The target is an ArsR regulatory protein from Actinomycetes.

Target sequence: MPEEVLAIINAIGNSARTEMLRHLSSRAMSTRELADAVGVEHSRILRHLAVLEDLDLVVADHPRGQRRGVGRVVLWTTNRKRVEELGRRWTDYATSRRPSSAAQD

Starting minibinder sequence: QSIEDRFVDLFGEKLEKNLAAGKRSFLDVFEVLNAAAIEVVKSDGSSLPPDEANFADLPEDTLERAYKVFKEKIQ

Predicted structure:
Amino acid sequence: MPEEVLAIINAIGNSARTEMLRHLSSRAMSTRELADAVGVEHSRILRHLAVLEDLDLVVADHPRGQRRGVGRVVLWTTNRKRVEELGRRWTDYATSRRPSSAAQD
Amino acid sequence: QSIEDRFVDLFGEKLEKNLAAGKRSFLDVFEVLNAAAIEVVKSDGSSLPPDEANFADLPEDTLERAYKVFKEKIQ
Repeated sequence: MPEEVLAIINAIGNSARTEMLRHLSSRAMSTRELADAVGVEHSRILRHLAVLEDLDLVVADHPRGQRRGVGRVVLWTTNRKRVEELGRRWTDYATSRRPSSAAQD
Repeated sequence: QSIEDRFVDLFGEKLEKNLAAGKRSFLDVFEVLNAAAIEVVKSDGSSLPPDEANFADLPEDTLERAYKVFKEKIQ
């Protein structure tokens, strides 16, 4: 199994992270808004976002190292092009393993 | 063929069919997979919070049952 397929499973094979990707596809959200929407404690949301960001599945409006500070709100969005790309890579891998459909000699 | 390989192949087949039919996206198919995994984990009496239930961490006998549930849900 290719490393890419394993990485996809590790990142998206979790209901909270999939739900986050869905919410962040509809609008930009803060970690507080995500915590409320998903029903998951804030520090866990940060951990889930780090997992998704490592695959470029989500994007923050502030660079790393500039996300902390009094009154600072970081907004996140889903990288839709990246989600689509990973889906294509999965489909390509799975179809390359598919037995021939031709009934033949 | 490992149970993981069977999941990858079934997932890919269903994704291809659903995309061609305009029914389900990549995330939609994953949502079905994750729902199947949660259903099986809950039926085993696990107290693990849903956000800590990772498909990749499921033991093989649990994966076998999740495969059947996923297959039925993704029709």

All structures and binding effects described here are computational predictions, with no experimental measurement behind them.

## Step 1: D9→H and F30→W

With D9→H and F30→W in the binder, predicted binding is improved. Position 9, in helix 1, gives up a salt bridge to target R97. In helix 2, W30 keeps the contacts F30 made with target I12, G13 and W90, and trades I8 for I9. The larger ring may fill this hydrophobic patch more completely, although the effects of the two substitutions cannot be separated. Both enter the baseline, the best design so far.

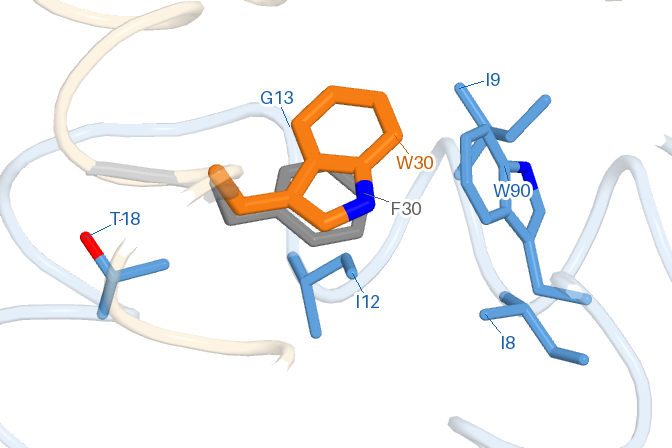
F30→W beside target I8, I9, I12, G13 and W90, with the old side chain gray, the new one orange and target residues blue. Here and below, any dashes link polar atoms that lie close in one sampled model; the discussion ignores those that don't recur across predictions.

## Step 2: E4→F and A53→I

The variant carrying E4→F and A53→I is expected to be a stronger binder. In helix 1, E4 touched target M1, whereas F4 reaches both M1 and I9, nonpolar neighbors that plausibly suit a ring better than a carboxylate. Loop residue 53, previously at the edge of contact, now forms a backbone hydrogen bond to target N14. Either change could be responsible, and both are carried forward.

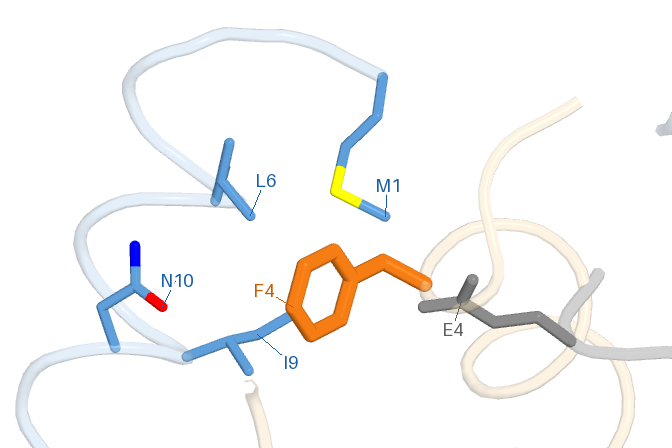
E4→F near target M1, L6, I9 and N10, with the old binder superimposed on the new pose.

## Step 3: N34→P

N34→P is predicted to diminish binding. N34, in helix 2 of the binder, hydrogen-bonds to the backbone of target I12 and N14. Proline lies against target N14, S15 and T18 but makes neither bond. Their loss is a likely cause, and proline may also strain the helix. The baseline keeps N34.

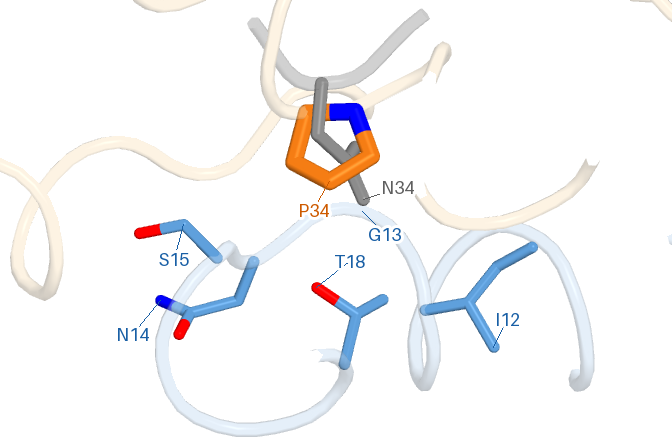
N34→P beside target I12, G13, N14, S15 and T18.

## Step 4: L27→I and D28→Q

Predicted binding is essentially unchanged by L27→I and D28→Q, both in helix 2. Residue 27 stays against target V83 while exchanging L21 for T18, and Q28 loses the salt bridge that D28 made with target R22. That bridge appears dispensable, unless the isoleucine compensates for it. Neither substitution is adopted.

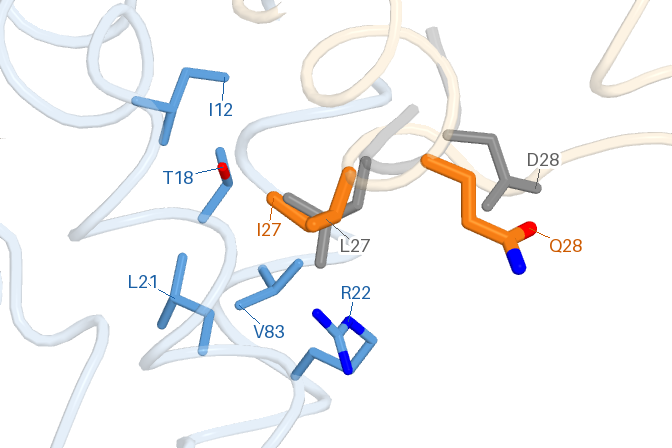
L27→I and D28→Q near target T18, L21, R22 and V83.

## Step 5: N34→S

N34→S is expected to hurt binding severely. The shorter serine only grazes target S15 and T18, losing both the hydrogen bonds to the target backbone and the close fit against G13 and N14. Serine and proline both forfeit those bonds, which suggests that the reach and geometry of the asparagine amide matter more than polarity alone. N34 stays.

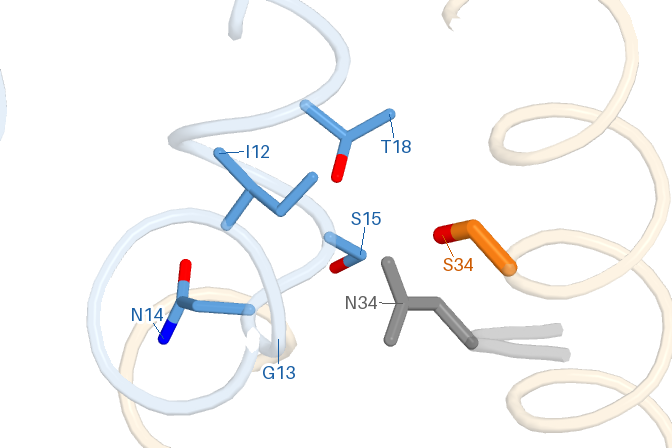
N34→S with target I12, G13, N14, S15 and T18.

## Step 6: P50→F

P50→F leaves predicted binding about the same. The proline, in the binder's loop, has only marginal contact with target S15, while phenylalanine spreads over S15, A16, V38 and V40. The added contact brings no evident benefit, and the baseline retains proline.

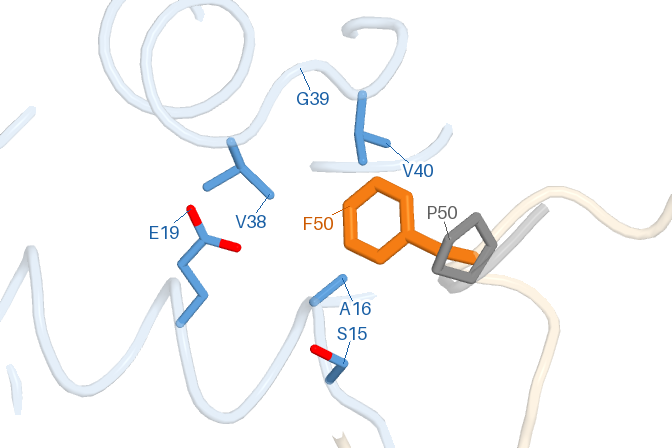
P50→F near target S15, A16, V38 and V40.

## Step 7: F55→I

F55→I is predicted to boost binding. Both residues sit against target G13 and form the same backbone-to-backbone hydrogen bond with it, so the local contacts do not explain the gain. The smaller, β-branched side chain may favor the loop's bound conformation. Elsewhere, binder E31 gains contact with target T18, and binder D5 loses its interactions with target M1 and Y93. I55 joins the baseline.

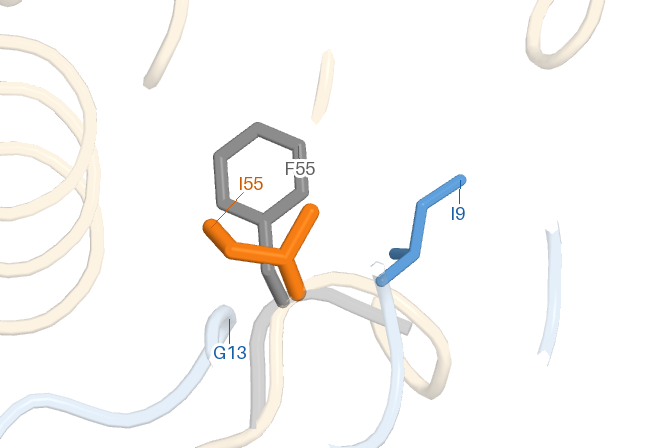
F55→I beside target I9 and G13.

## Step 8: L19→M

With L19→M, predicted binding is effectively unchanged. Leucine and methionine alike only brush target T91 from helix 1, consistent with a peripheral position that accepts either similarly sized nonpolar residue. The substitution is not kept.

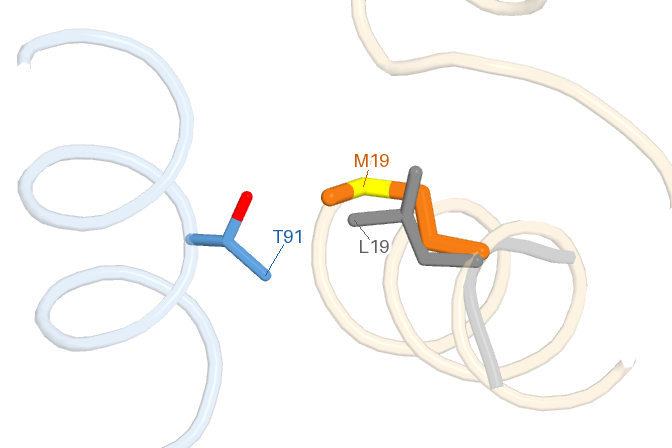
L19→M near target T91.

## Step 9: E16→D and D61→K

Predicted binding is reduced by E16→D together with D61→K. In helix 1, D16 preserves the contact of E16 with target T95 and adds T91 and a salt bridge to R97. Position 61, in helix 3, has no stable target contact either way. The contacts do not account for the decline, which could reflect aspartate's lower helix propensity or the charge reversal at 61. Both are discarded.

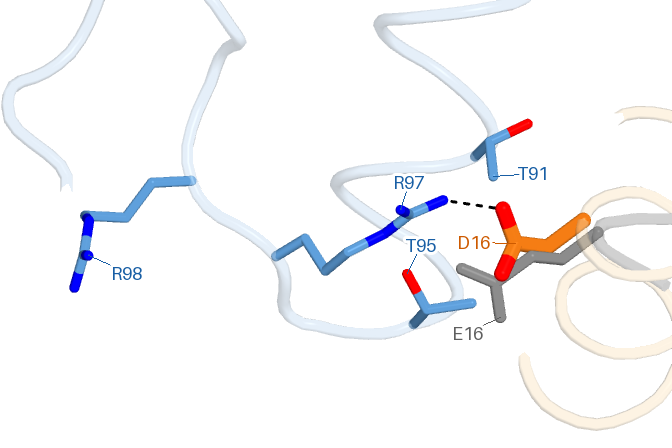
E16→D near target T91, T95, R97 and R98.

## Step 10: E16→D and E31→A

Combining E16→D with E31→A is expected to give a weaker binder. Here D16 touches target T91 in place of T95. In helix 2, E31 lay against target T18 and formed a salt bridge with R22, both of which alanine scarcely reaches. Losing that charge pair is a plausible cause, but E16→D also appears in the weaker variant of step 9 and may contribute. The baseline keeps both glutamates.

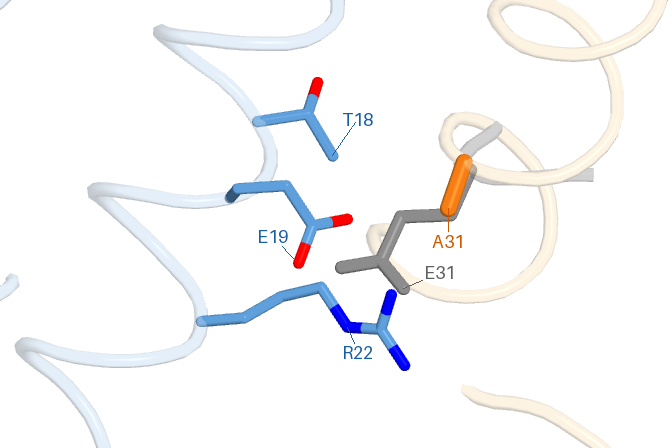
E31→A beside target T18, E19 and R22.

## Step 11: L19→M and R24→Y

The pair L19→M and R24→Y is expected to hurt binding. M19 loses even the faint contact with target T91, and loop position 24 makes no lasting target contact as arginine or tyrosine. Because L19→M alone is neutral, R24→Y is the likelier cause, perhaps acting indirectly: binder L15 loses contact with target T91, and binder E31 with target T18. Neither is retained.

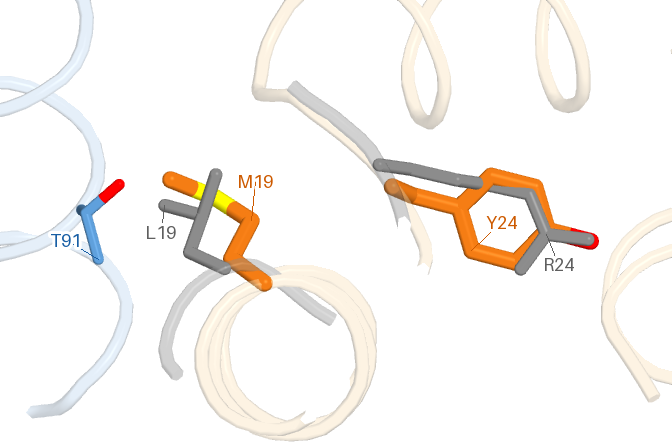
L19→M and R24→Y, shown with target T91.

## Step 12: E16→Q and F26→L

With E16→Q and F26→L, predicted binding is sharply reduced. Q16 still touches target T95, and L26, in helix 2, meets the same target residues as F26: I12, G87 and W90. Leucine may fill this site less fully than an aromatic ring, and binder L15 also loses its contact with target W90. An effect of removing the charge at 16 cannot be excluded. The baseline stands.

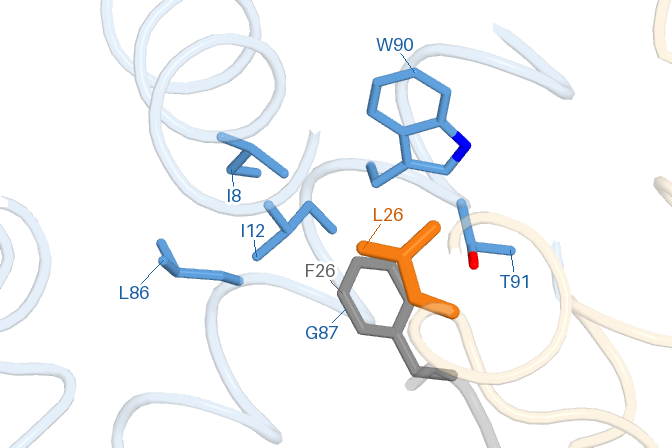
F26→L among target I8, I12, L86, G87 and W90.

## Step 13: D44→E

D44→E has no appreciable effect on predicted binding. This helix 2 position makes no persistent contact with the target in either form, and the substitution preserves its charge. The baseline keeps D44.

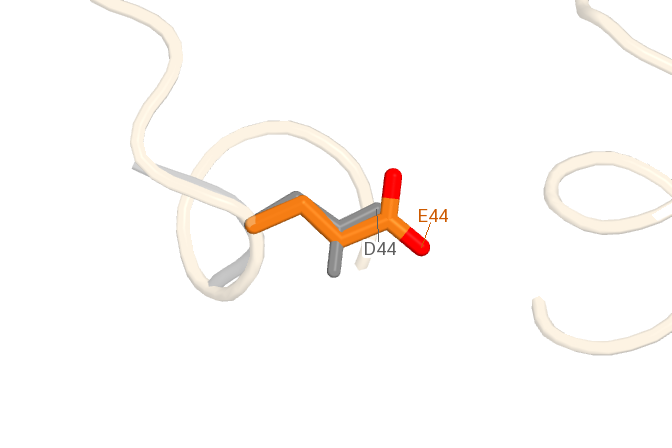
D44→E, with no target residue close enough to be drawn.

## Step 14: L19→M and V41→K

A variant with L19→M and V41→K is expected to bind about as well as the baseline. M19 skims target T91 as leucine does, and neither valine nor lysine at position 41 of helix 2 engages the target. The added charge appears tolerated there, but neither substitution is carried forward.

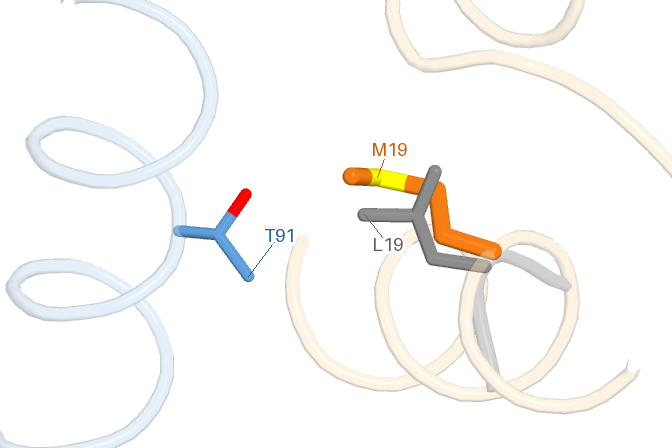
L19→M beside target T91.

## Step 15: V8→M and D51→A

Together, V8→M and D51→A are predicted to diminish binding greatly. In helix 1, M8 keeps target W90 and Y93 but trades M1 and A94 for V5. In the loop, A51 retains the backbone hydrogen bond to target N14 while losing the salt bridge to R44, the hydrogen bond to H48 and the contact with V40. Removing a carboxylate from this basic patch is the more obvious explanation, although methionine may also fit poorly. Both are dropped.

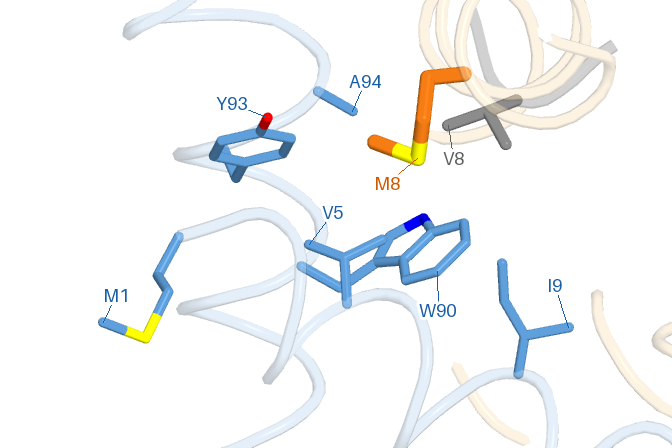
V8→M near target M1, V5, W90, Y93 and A94.

## Step 16: K17→I and L19→F

K17→I with L19→F is expected to yield a much weaker binder. Both lie in helix 1, where residue 17 stays clear of the target and F19 now rests on target T91. Binder L15 loses its own contact with T91, so the ring may disturb the seating of the helix. Replacing a lysine with a nonpolar, β-branched residue could also be unfavorable. The baseline is kept.

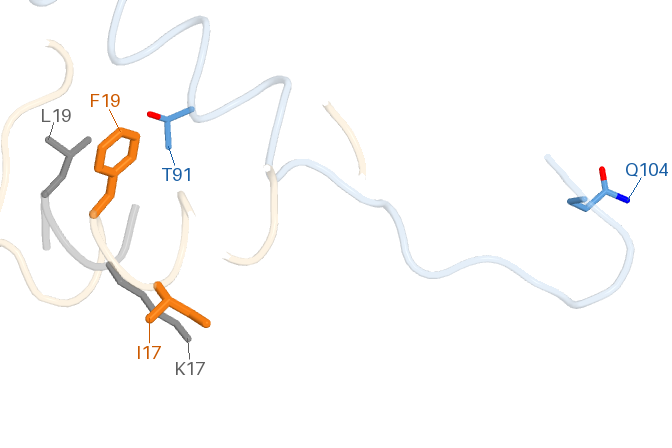
K17→I and L19→F with target T91 and Q104.

## Step 17: E13→K and L19→V

Predicted binding holds roughly steady with E13→K and L19→V. Position 13, in helix 1, has only glancing contact with target T95 with either charge, and the shorter V19 no longer reaches target T91. Both positions appear peripheral, and neither substitution is adopted.

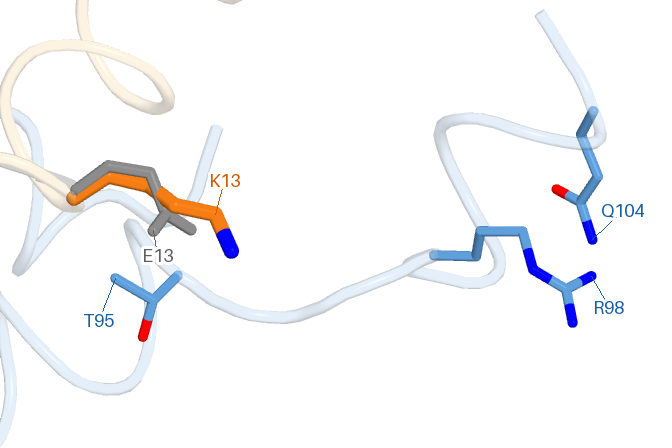
E13→K near target T95, R98 and Q104.

## Step 18: D5→I and L15→E

With D5→I and L15→E in helix 1, predicted binding is greatly reduced. The variant cannot be placed reliably on the target, so its contacts are unknown. In the baseline, D5 hardly reaches target M1, whereas L15 lies against target W90 and T91. A charge on that largely nonpolar surface is the more probable cause, though the two substitutions are not tested separately. Neither is kept.

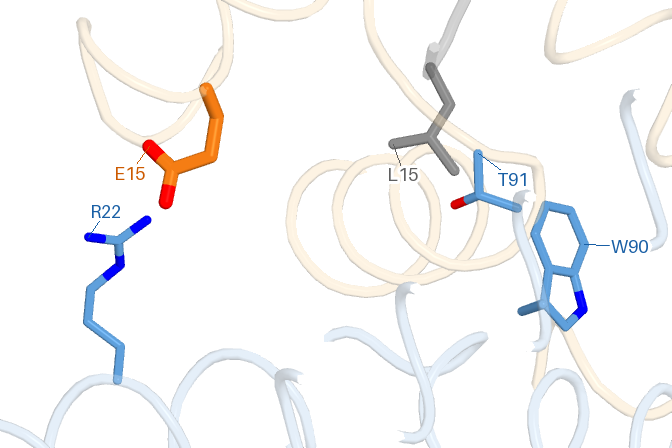
L15→E near target W90 and T91, with the variant superimposed on the earlier design's pose.

## Final design and target preferences

The best design is the baseline from step 7, carrying E4→F, D9→H, F30→W, A53→I and F55→I. It is expected to be a much stronger binder than the starting design, and its interface is modelled with confidence.

Final sequence: QSIFDRFVHLFGEKLEKNLAAGKRSFLDVWEVLNAAAIEVVKSDGSSLPPDEINIADLPEDTLERAYKVFKEKIQ

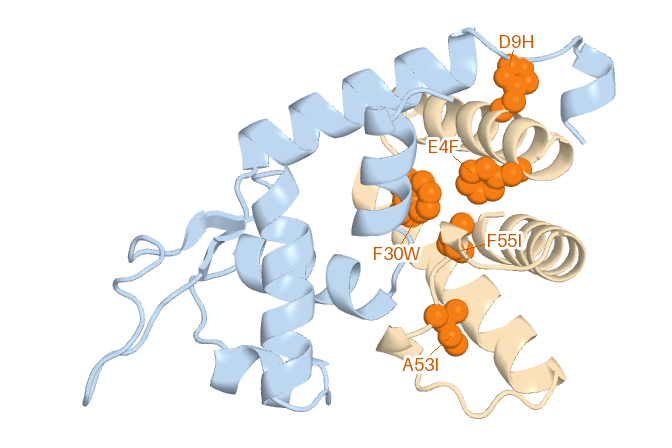
The final complex, with the target pale blue, the binder pale orange and side chains that differ from the start as orange spheres.

The predictions favor nonpolar coverage of the target surface formed by M1, I9, I12, W90 and Y93. The binder supplies this with aromatic residues at 4, 11, 26 and 30 and aliphatic residues at 8 and 15, although support for individual positions comes from paired substitutions or contacts alone.

Beside that surface, the predictions favor hydrogen bonding to target residues I12 to N14. Asparagine at binder position 34 has the clearest support, reinforced in the model by N54 and the loop backbone at 51, 53 and 55. Isoleucine is preferred to phenylalanine at 55. Acidic side chains appear useful at binder position 51, facing target R44 and H48, and at 31, facing target R22.

The predictions argue against proline or serine at binder position 34 and, less directly, against a charge at 15, a smaller residue at 26, aspartate at 16, tyrosine at 24, phenylalanine at 19, or loss of the carboxylates at 31 and 51. Binder positions 13, 41 and 44 tolerate the substitutions tried, and extra contact at the periphery, as at 50, does not by itself improve predicted binding.